The target is a bacterial M67 family peptidase.

Target sequence: MCNSRWWLQIFKWWCLVVIIKEEINNQLKRICEVGFPDEVCGVLIGKIEDNNFVISDFKICENTNHERSIDRYELNPKDFMSAEKYAKNHGLDIVGIYHSHPSHPAIASETDKLYAWPGFIYLIYSIYENHYKDLIGWIINEELDKFEATKISIS

Starting binder: DEREREARARADEFIERLDAFASRFERLRAYSRISRDSDGELYLMIMVTFRRRDGGPGRVSRMFFLLDPSARAAFEAFLAELDAEAEEVER

Here is the predicted structure of the unmutated complex.
Amino acid sequence: MCNSRWWLQIFKWWCLVVIIKEEINNQLKRICEVGFPDEVCGVLIGKIEDNNFVISDFKICENTNHERSIDRYELNPKDFMSAEKYAKNHGLDIVGIYHSHPSHPAIASETDKLYAWPGFIYLIYSIYENHYKDLIGWIINEELDKFEATKISIS
Amino acid sequence: DEREREARARADEFIERLDAFASRFERLRAYSRISRDSDGELYLMIMVTFRRRDGGPGRVSRMFFLLDPSARAAFEAFLAELDAEAEEVER
């Protein structure tokens, strides 16, 4: 009972690619570095094209979490709504969320997974001593209910 | 207290209508979450994910401040957007 169609669908789903323009990626690295040691966050703006998440813009959002004992960002919903309007006015969408991990790897936490939305791409920028170290993308696999690393391509 | 009850009742209405819409499709999933902002205002975040007939992924999301006078009109517009997107979704 080998179903080649099932196998191809699974691979296609798990091989989803995030494409980010080099200029945008460089700006996000700098924003995350300047924000160190604070956790910064915001929205990623772009489109889905040919099954790829194409990131072409972003907006910074206020992180309303002021409790340092909680490793969790809280994105200001008014900033999110403003970014929704901005994206729509430019023929684009919010495609995901970015945030930084000051002094921590770009590994999604259990809290990150708990609050993640299916359908969004999550970019985590790891910053050590105000210097960019690593970037990992994450997406919920809705079929397996898992928060999985995804391939990022710089364009 | 009465404002909170009104906001939650509106959220429940929106979620019920969203779930009724989503139940018409096998490859469409709806997610929603009620949250409170720093000023204490309740808002509803909705994410809809679906698979198009051509196999490509689709999604639409929208945020609503539940006691905003325009929230109902914004929700109606969102459902109209979903209805247009759904023409490409496998039923």
């Amino acid at each position: 009972m080998c179903n080649s169609r099932w196998w191809l669908q699974i691979f296609k789903w798990w091989c989803l690619v995030v494409i980010i323009k080099e200029e945008i990626n460089n700006q996000l690295k700098r924003i995350c570095e300047v924000g160190f040691p604070d956790e910064v966050c915001g929205v990623l703006i772009g489109k889905i094209e040919d099954n790829n998440f194409v990131i072409s813009d972003f907006k910074i959002c206020e992180n309303t979490n002021h409790e340092r004992s909680i490793d969790r960002y809280e994105l200001n919903p008014k900033d999110f709504m403003s970014a929704e309007k901005y994206a729509k006015n430019h023929g684009l969408d919010i495609v995901g969320i970015y945030h930084s991990h000051p002094s921590h790897p770009a590994i999604a936490s259990e809290t990150d997974k708990l609050y993640a939305w299916p359908g969004f791409i999550y970019l985590i920028y790891s910053i050590y001593e105000n210097h960019y170290k690593d970037l990992i993308g994450w997406i919920i696999n809705e079929e397996l209910d898992k928060f999985e690393a995804t391939k990022i391509s710089i364009s | 207290d009465e404002r909170e009850r009104e906001a939650r009742a509106r959220a429940d209405e929106f979620i019920e209508r969203l779930d009724a819409f989503a139940s018409r499709f096998e490859r469409l999933r709806a997610y929603s979450r009620i949250s409170r902002d720093s000023d204490g205002e309740l808002y509803l975040m909705i994410m809809v994910t679906f698979r198009r007939r051509d196999g490509g992924p689709g999604r639409v999301s929208r945020m609503f401040f539940l006691l905003d006078p325009s929230a109902r009109a914004a929700f109606e517009a969102f459902l109209a957007e979903l209805d247009a997107e759904a023409e490409e979704v496998e039923r």

All structures and binding effects described here are computed, not measured.

## Design 1

True or false: p.Gly56Gln with p.Arg59Leu boosts the starting binder's predicted affinity? True, it goes up. Binder Gly56 only grazes target Asn51, whereas glutamine hydrogen-bonds to target Asp50, backbone included. On the same strand, Leu59 gives up arginine's hydrogen bonds to the target's Ile94 and Gly119 backbones and rests against Ile48, Gly119 and Phe120, a largely nonpolar patch that plausibly suits leucine. The pose shifts, and either change could be responsible. This design becomes the incumbent.

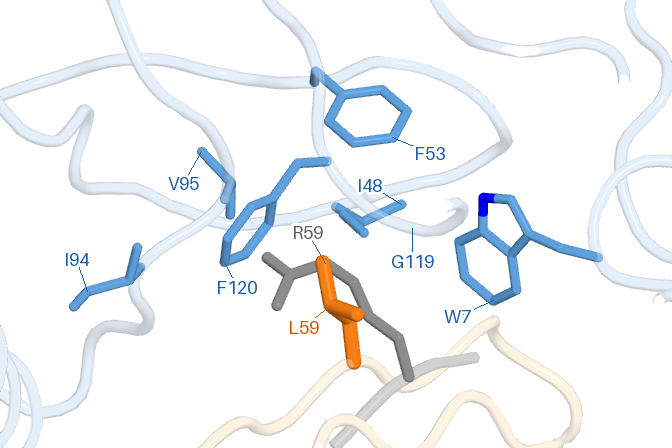
Binder p.Arg59Leu near target Ile48, Gly119 and Phe120, with the old side chain gray, the new one orange and target residues blue. Throughout, dashed lines are the polar contacts of just the one model drawn; the text goes by what most predictions agree on, which may be fewer bonds.

## Design 2

Do p.Met45Phe and p.Gln56Ser make the binder bind better? No, predicted binding is worse. Binder Met45 lies against target Phe80, Trp117 and Phe120; phenylalanine touches Pro77 and Phe80 instead, in a different pose. The shorter Ser56 loses the hydrogen bonds to target Asp50. A rigid ring may fit this aromatic cluster less well than flexible methionine, though either change could be the cause.

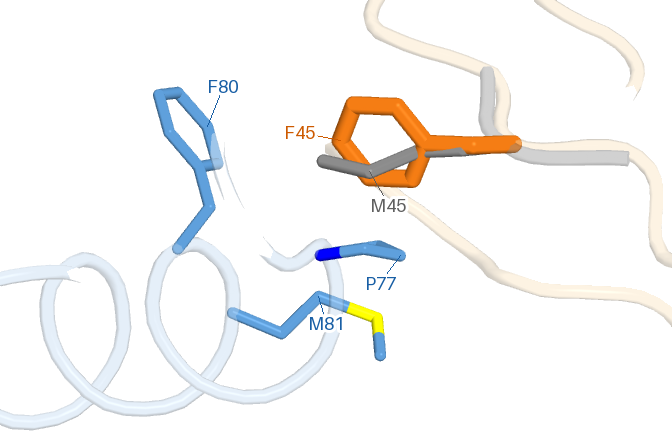
Binder p.Met45Phe beside target Pro77, Phe80 and Met81, with the old binder laid onto the new pose.

## Design 3

Does p.Tyr31Phe with p.Ser32Gly raise binding? It doesn't; the pair is predicted to lower it. Binder Phe31 keeps tyrosine's contacts with target Trp117 and Pro118 but has no hydroxyl to bond with Glu142, and the pose shifts. Binder position 32 only brushes target Trp117 either way, but glycine might loosen the strand. Their effects cannot be separated.

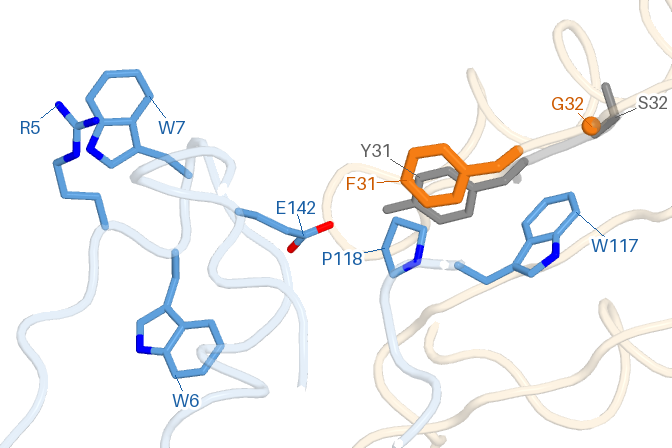
Binder p.Tyr31Phe and p.Ser32Gly near target Trp117, Pro118 and Glu142.

## Design 4

Which binds more tightly, the incumbent or the variant with p.Ser32Ala and p.Met63Ser? The incumbent, by a large predicted margin. Binder Met63 covers target Pro77, Phe80 and Met81; serine keeps only Met81 of these and adds a hydrogen bond to Glu84. Binder Met45 also loses target Phe120, while Ala32, like serine, hardly meets the target. Lost nonpolar contact may contribute in this setting, but the drop cannot be pinned on position 63.

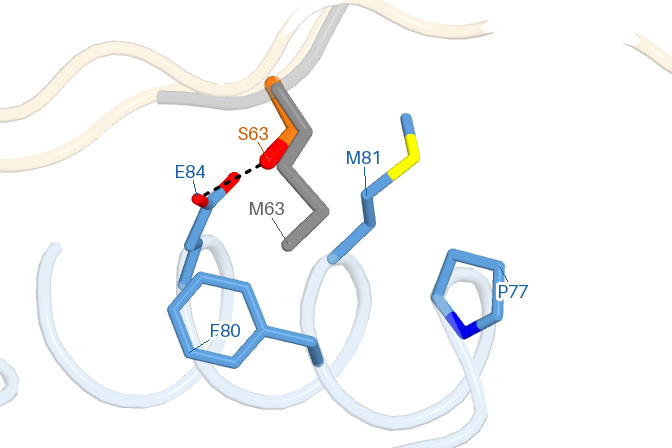
Binder p.Met63Ser beside target Pro77, Phe80, Met81 and Glu84.

## Design 5

Do p.Tyr31Ala and p.Ser32Glu affect binding? They seem to: modelled binding weakens. Binder Ala31 retains target Trp117 but loses Pro118 and Glu142, and Glu32 makes no more contact than serine. All three designs that replace binder Ser32 fall behind, which hints at a role its contacts do not explain.

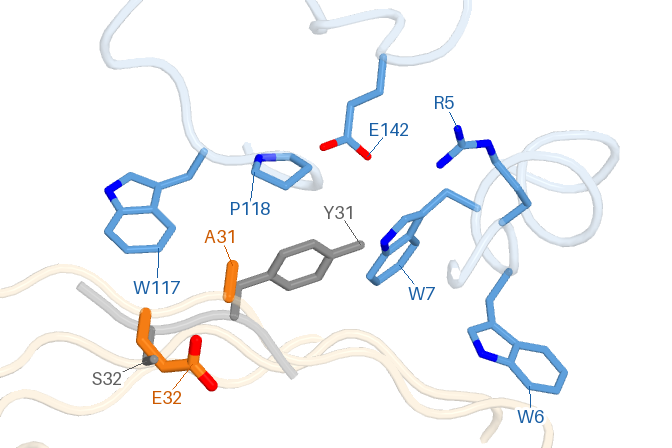
Binder p.Tyr31Ala and p.Ser32Glu near target Trp117, Pro118 and Glu142.

## Design 6

True or false: p.Gln56Lys with p.Leu59Tyr increases predicted affinity? False; it falls sharply. Binder Lys56 trades glutamine's hydrogen bonds for a salt bridge with target Asp50 and contact with Trp14. Binder Tyr59 keeps target Ile48 and Phe120, loses Gly119, reaches Ile94 and Val95, and bonds to the Ile94 backbone. The new contacts look reasonable and do not explain the drop, though the shifted pose could mean the ring is too bulky.

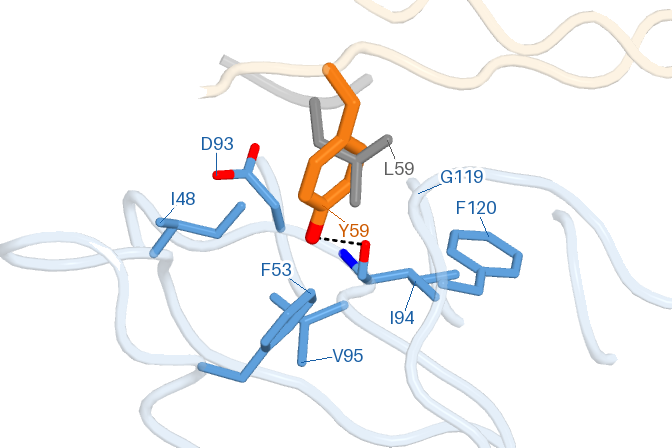
Binder p.Leu59Tyr among target Ile48, Ile94, Val95 and Phe120.

## Design 7

Do p.Met47Leu and p.Val60Lys help the binder hold the target? Yes, predicted binding goes up. Binder Leu47 keeps methionine's contacts with target Trp117 and Phe120 but drops Pro118 and Gly119. Binder Val60 has no lasting partner, whereas the long, positive lysine forms a salt bridge with target Asp93. Elsewhere, binder Thr49 gains target Trp13, and binder Arg52 bonds to the target's Ile48 backbone. The charge pair is a plausible cause, though it is not tested alone. Both changes carry forward in the new incumbent.

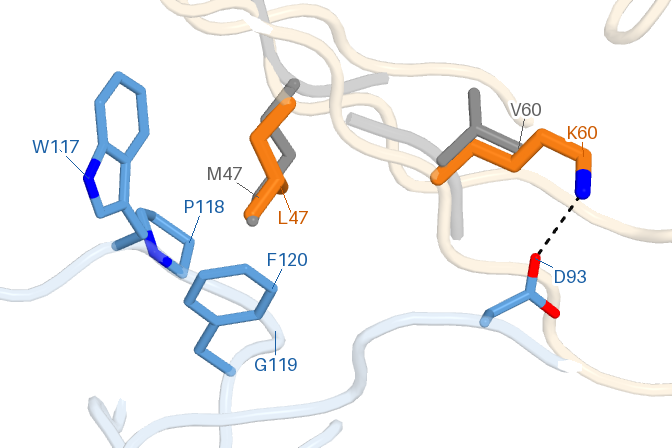
Binder p.Met47Leu and p.Val60Lys with target Asp93, Trp117 and Phe120.

## Design 8

Does p.Tyr31Arg with p.Pro57Leu strengthen binding? It doesn't; the prediction is flat. Binder Arg31 still lies on target Trp117 and Pro118, and a salt bridge replaces the hydrogen bond to Glu142. Binder Leu57 keeps target Phe11 and Trp13, exchanges Ile48 for Leu16 and Asn51, and bonds to Asn51 through its backbone. Binder Arg52 loses its bond to target Ile48, so gains and losses may cancel.

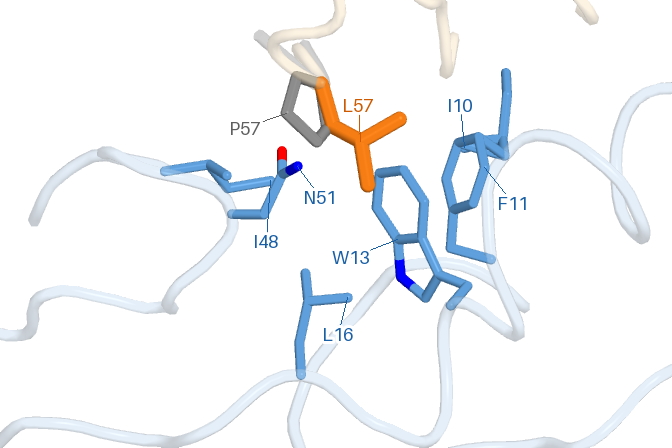
Binder p.Pro57Leu near target Phe11, Trp13, Leu16 and Asn51.

## Design 9

Which is the tighter binder, the variant with p.Arg51Val and p.Pro57Leu or the incumbent? Neither; their predictions look equivalent. Binder Leu57 makes the same exchanges as before, while the short Val51 gives up most of arginine's contact with target Phe11. Binder Glu81 also loses its salt bridge to target Lys88, suggesting that neither contact is essential.

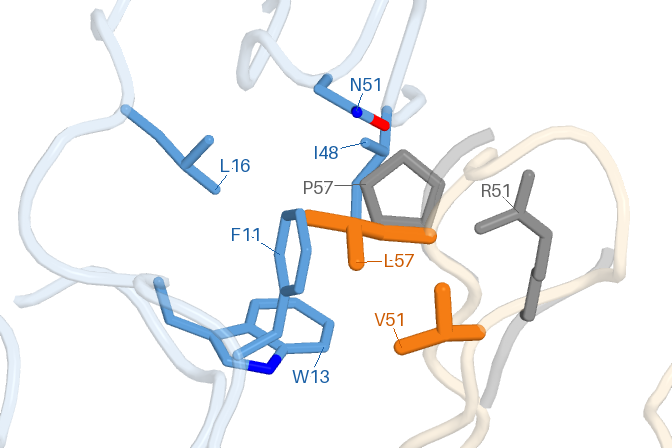
Binder p.Pro57Leu and p.Arg51Val near target Phe11, Trp13 and Asn51.

## Design 10

Do p.Tyr31Arg and p.Glu90Asp alter predicted binding? They don't appear to. Binder Arg31 again pairs with target Glu142 while retaining Trp117 and Pro118, and binder position 90, in a loop, stays clear of the target. The salt bridge seems to offer no advantage over tyrosine's hydrogen bond.

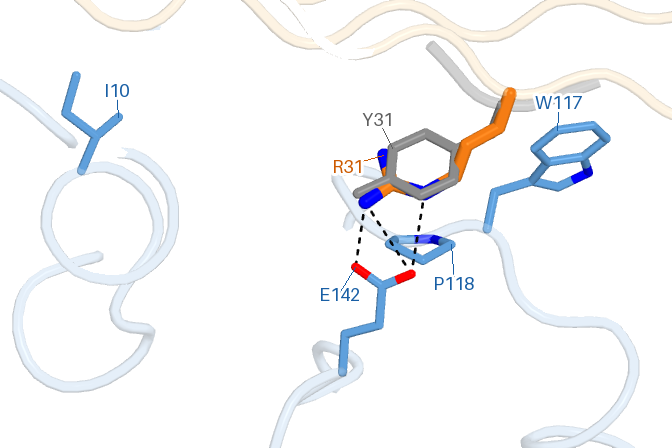
Binder p.Tyr31Arg with target Trp117, Pro118 and Glu142.

## Design 11

True or false: p.Leu47Met with p.Phe50Tyr improves predicted affinity? False; it stays level. The restored binder Met47 touches target Trp117 and Phe120 just as leucine does, and neither ring at binder position 50 engages the target consistently. Either nonpolar chain seems to serve at 47, which points toward Lys60 as the source of design 7's gain.

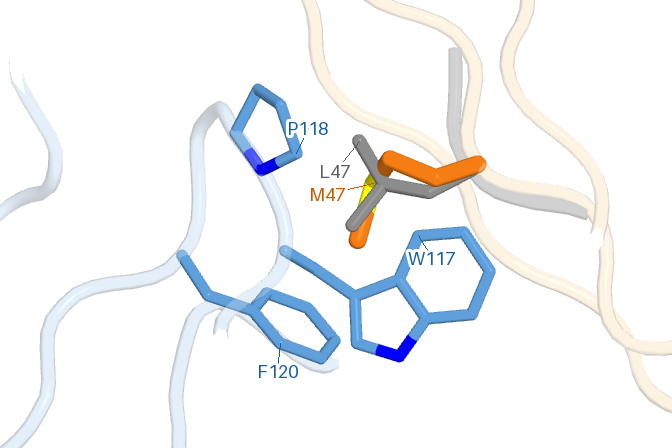
Binder p.Leu47Met near target Trp117, Pro118 and Phe120.

## Design 12

Do p.Asp39Asn and p.Phe50Tyr give better binding? No, predicted binding stays about the same. Binder loop residue 39 only skims target Lys78, charged or not, and binder Tyr50 gains just a glancing touch on target Trp6 and Trp7. Both positions are probably too peripheral for such mild changes to matter.

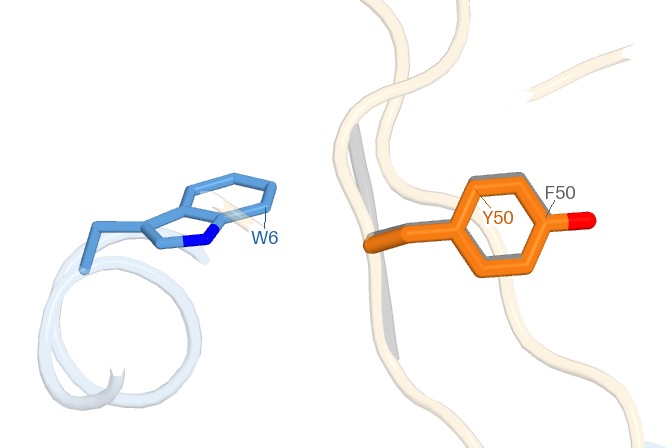
Binder p.Phe50Tyr near target Trp6.

## Design 13

Does p.Tyr31Gly with p.Met63Ser raise binding? It doesn't; computed binding is flat. Binder Gly31 loses target Pro118 and Glu142 and scarcely reaches Trp117. Binder Ser63 again sheds target Pro77 and Phe80 and bonds to Glu84. New bonds from binder Ser61 and Arg62 to target Glu84 may compensate. Neither Tyr31 nor Met63 is indispensable here, which adds suspicion to the Ser32 changes in designs 3 to 5, although those start from a different incumbent.

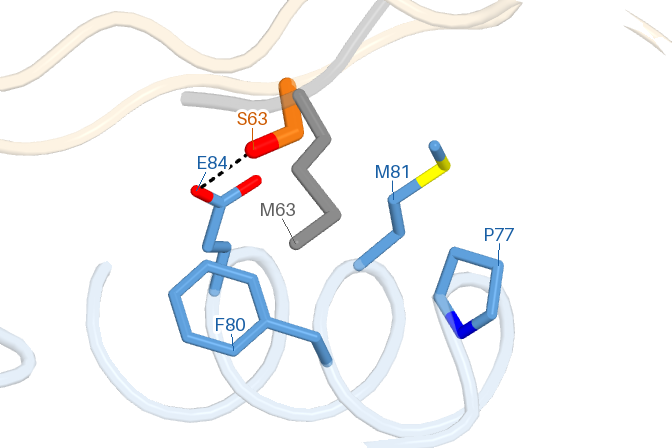
Binder p.Met63Ser near target Pro77, Phe80, Met81 and Glu84.

## Design 14

Which binds more tightly, the incumbent or the variant with p.Phe65Trp and p.Glu81Thr? Neither; they are predicted to be about equal. Binder Trp65 covers the same target helix residues as phenylalanine: Pro77, Lys78 and Met81. In the binder's second helix, Thr81 loses the salt bridge to target Lys88. The larger ring finds no new partner, and the bridge again looks optional.

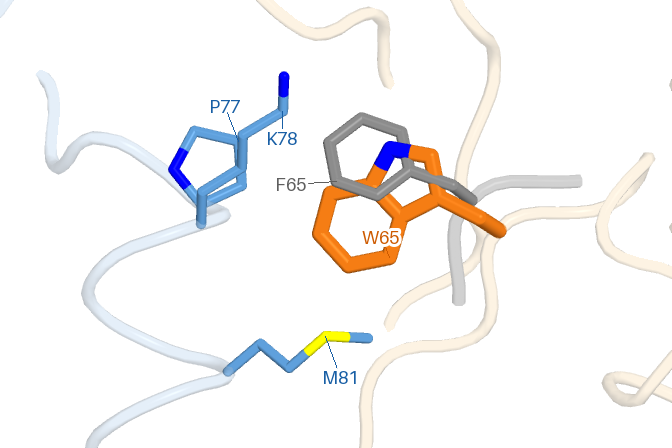
Binder p.Phe65Trp against target Pro77, Lys78 and Met81.

## Design 15

Do p.Tyr31His and p.Arg62Lys influence binding? They don't appear to in the prediction. Binder His31 keeps a ring against target Trp117 and Pro118 but loses the bond to Glu142. Binder Lys62 hydrogen-bonds through its backbone to target Glu84, which arginine leans against. Both changes preserve much of the original chemistry, which may be why little moves.

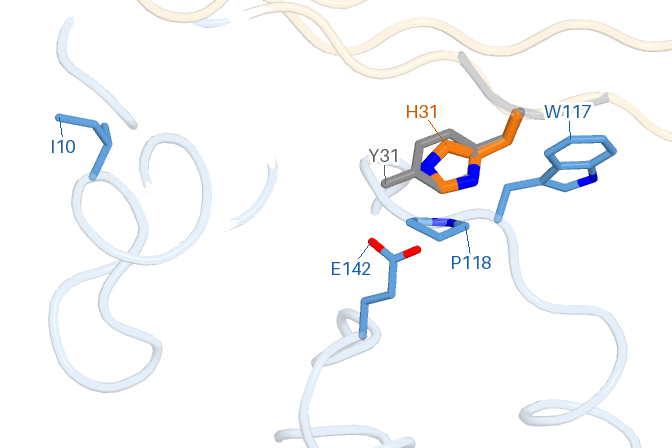
Binder p.Tyr31His near target Trp117, Pro118 and Glu142.

## What the target wants

The best overall is design 7, carrying p.Met47Leu, p.Gly56Gln, p.Arg59Leu and p.Val60Lys. It has a confidently modelled interface and is predicted to bind better than the start.

Final binder: DEREREARARADEFIERLDAFASRFERLRAYSRISRDSDGELYLMILVTFRRRDGQPGLKSRMFFLLDPSARAAFEAFLAELDAEAEEVER

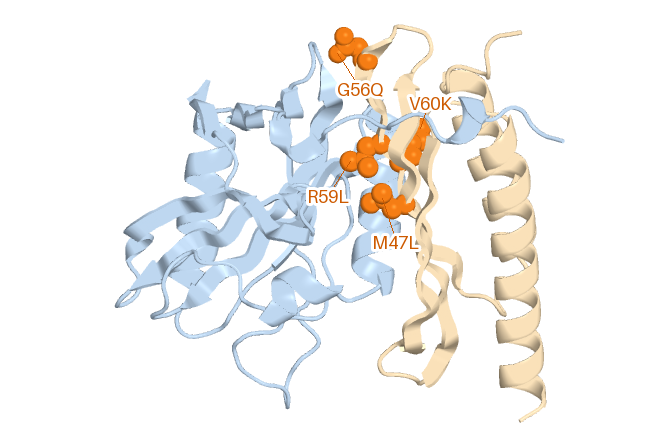
The final complex, with the target pale blue, the binder pale orange and side chains that differ from the start as orange spheres.

The predictions favor a binder whose strands lay moderately sized nonpolar side chains on target Phe80, Trp117 and Phe120: methionine at 45, leucine or methionine at 47, and leucine at 59. An aromatic at binder 65 covers target Pro77 and Met81, and proline or leucine at 57 meets target Phe11 and Trp13. Among polar partners, they favor binder Gln56 for the target's Asp50–Asn51 loop and binder Lys60 for target Asp93.

Binder position 31 is permissive in the final design, and serine at 63 is tolerated with Gly31 but fares badly with Ala32. The predictions argue against rings at binder 45 or 59 and against replacing binder Gln56 or Ser32, though each warning rests on paired changes.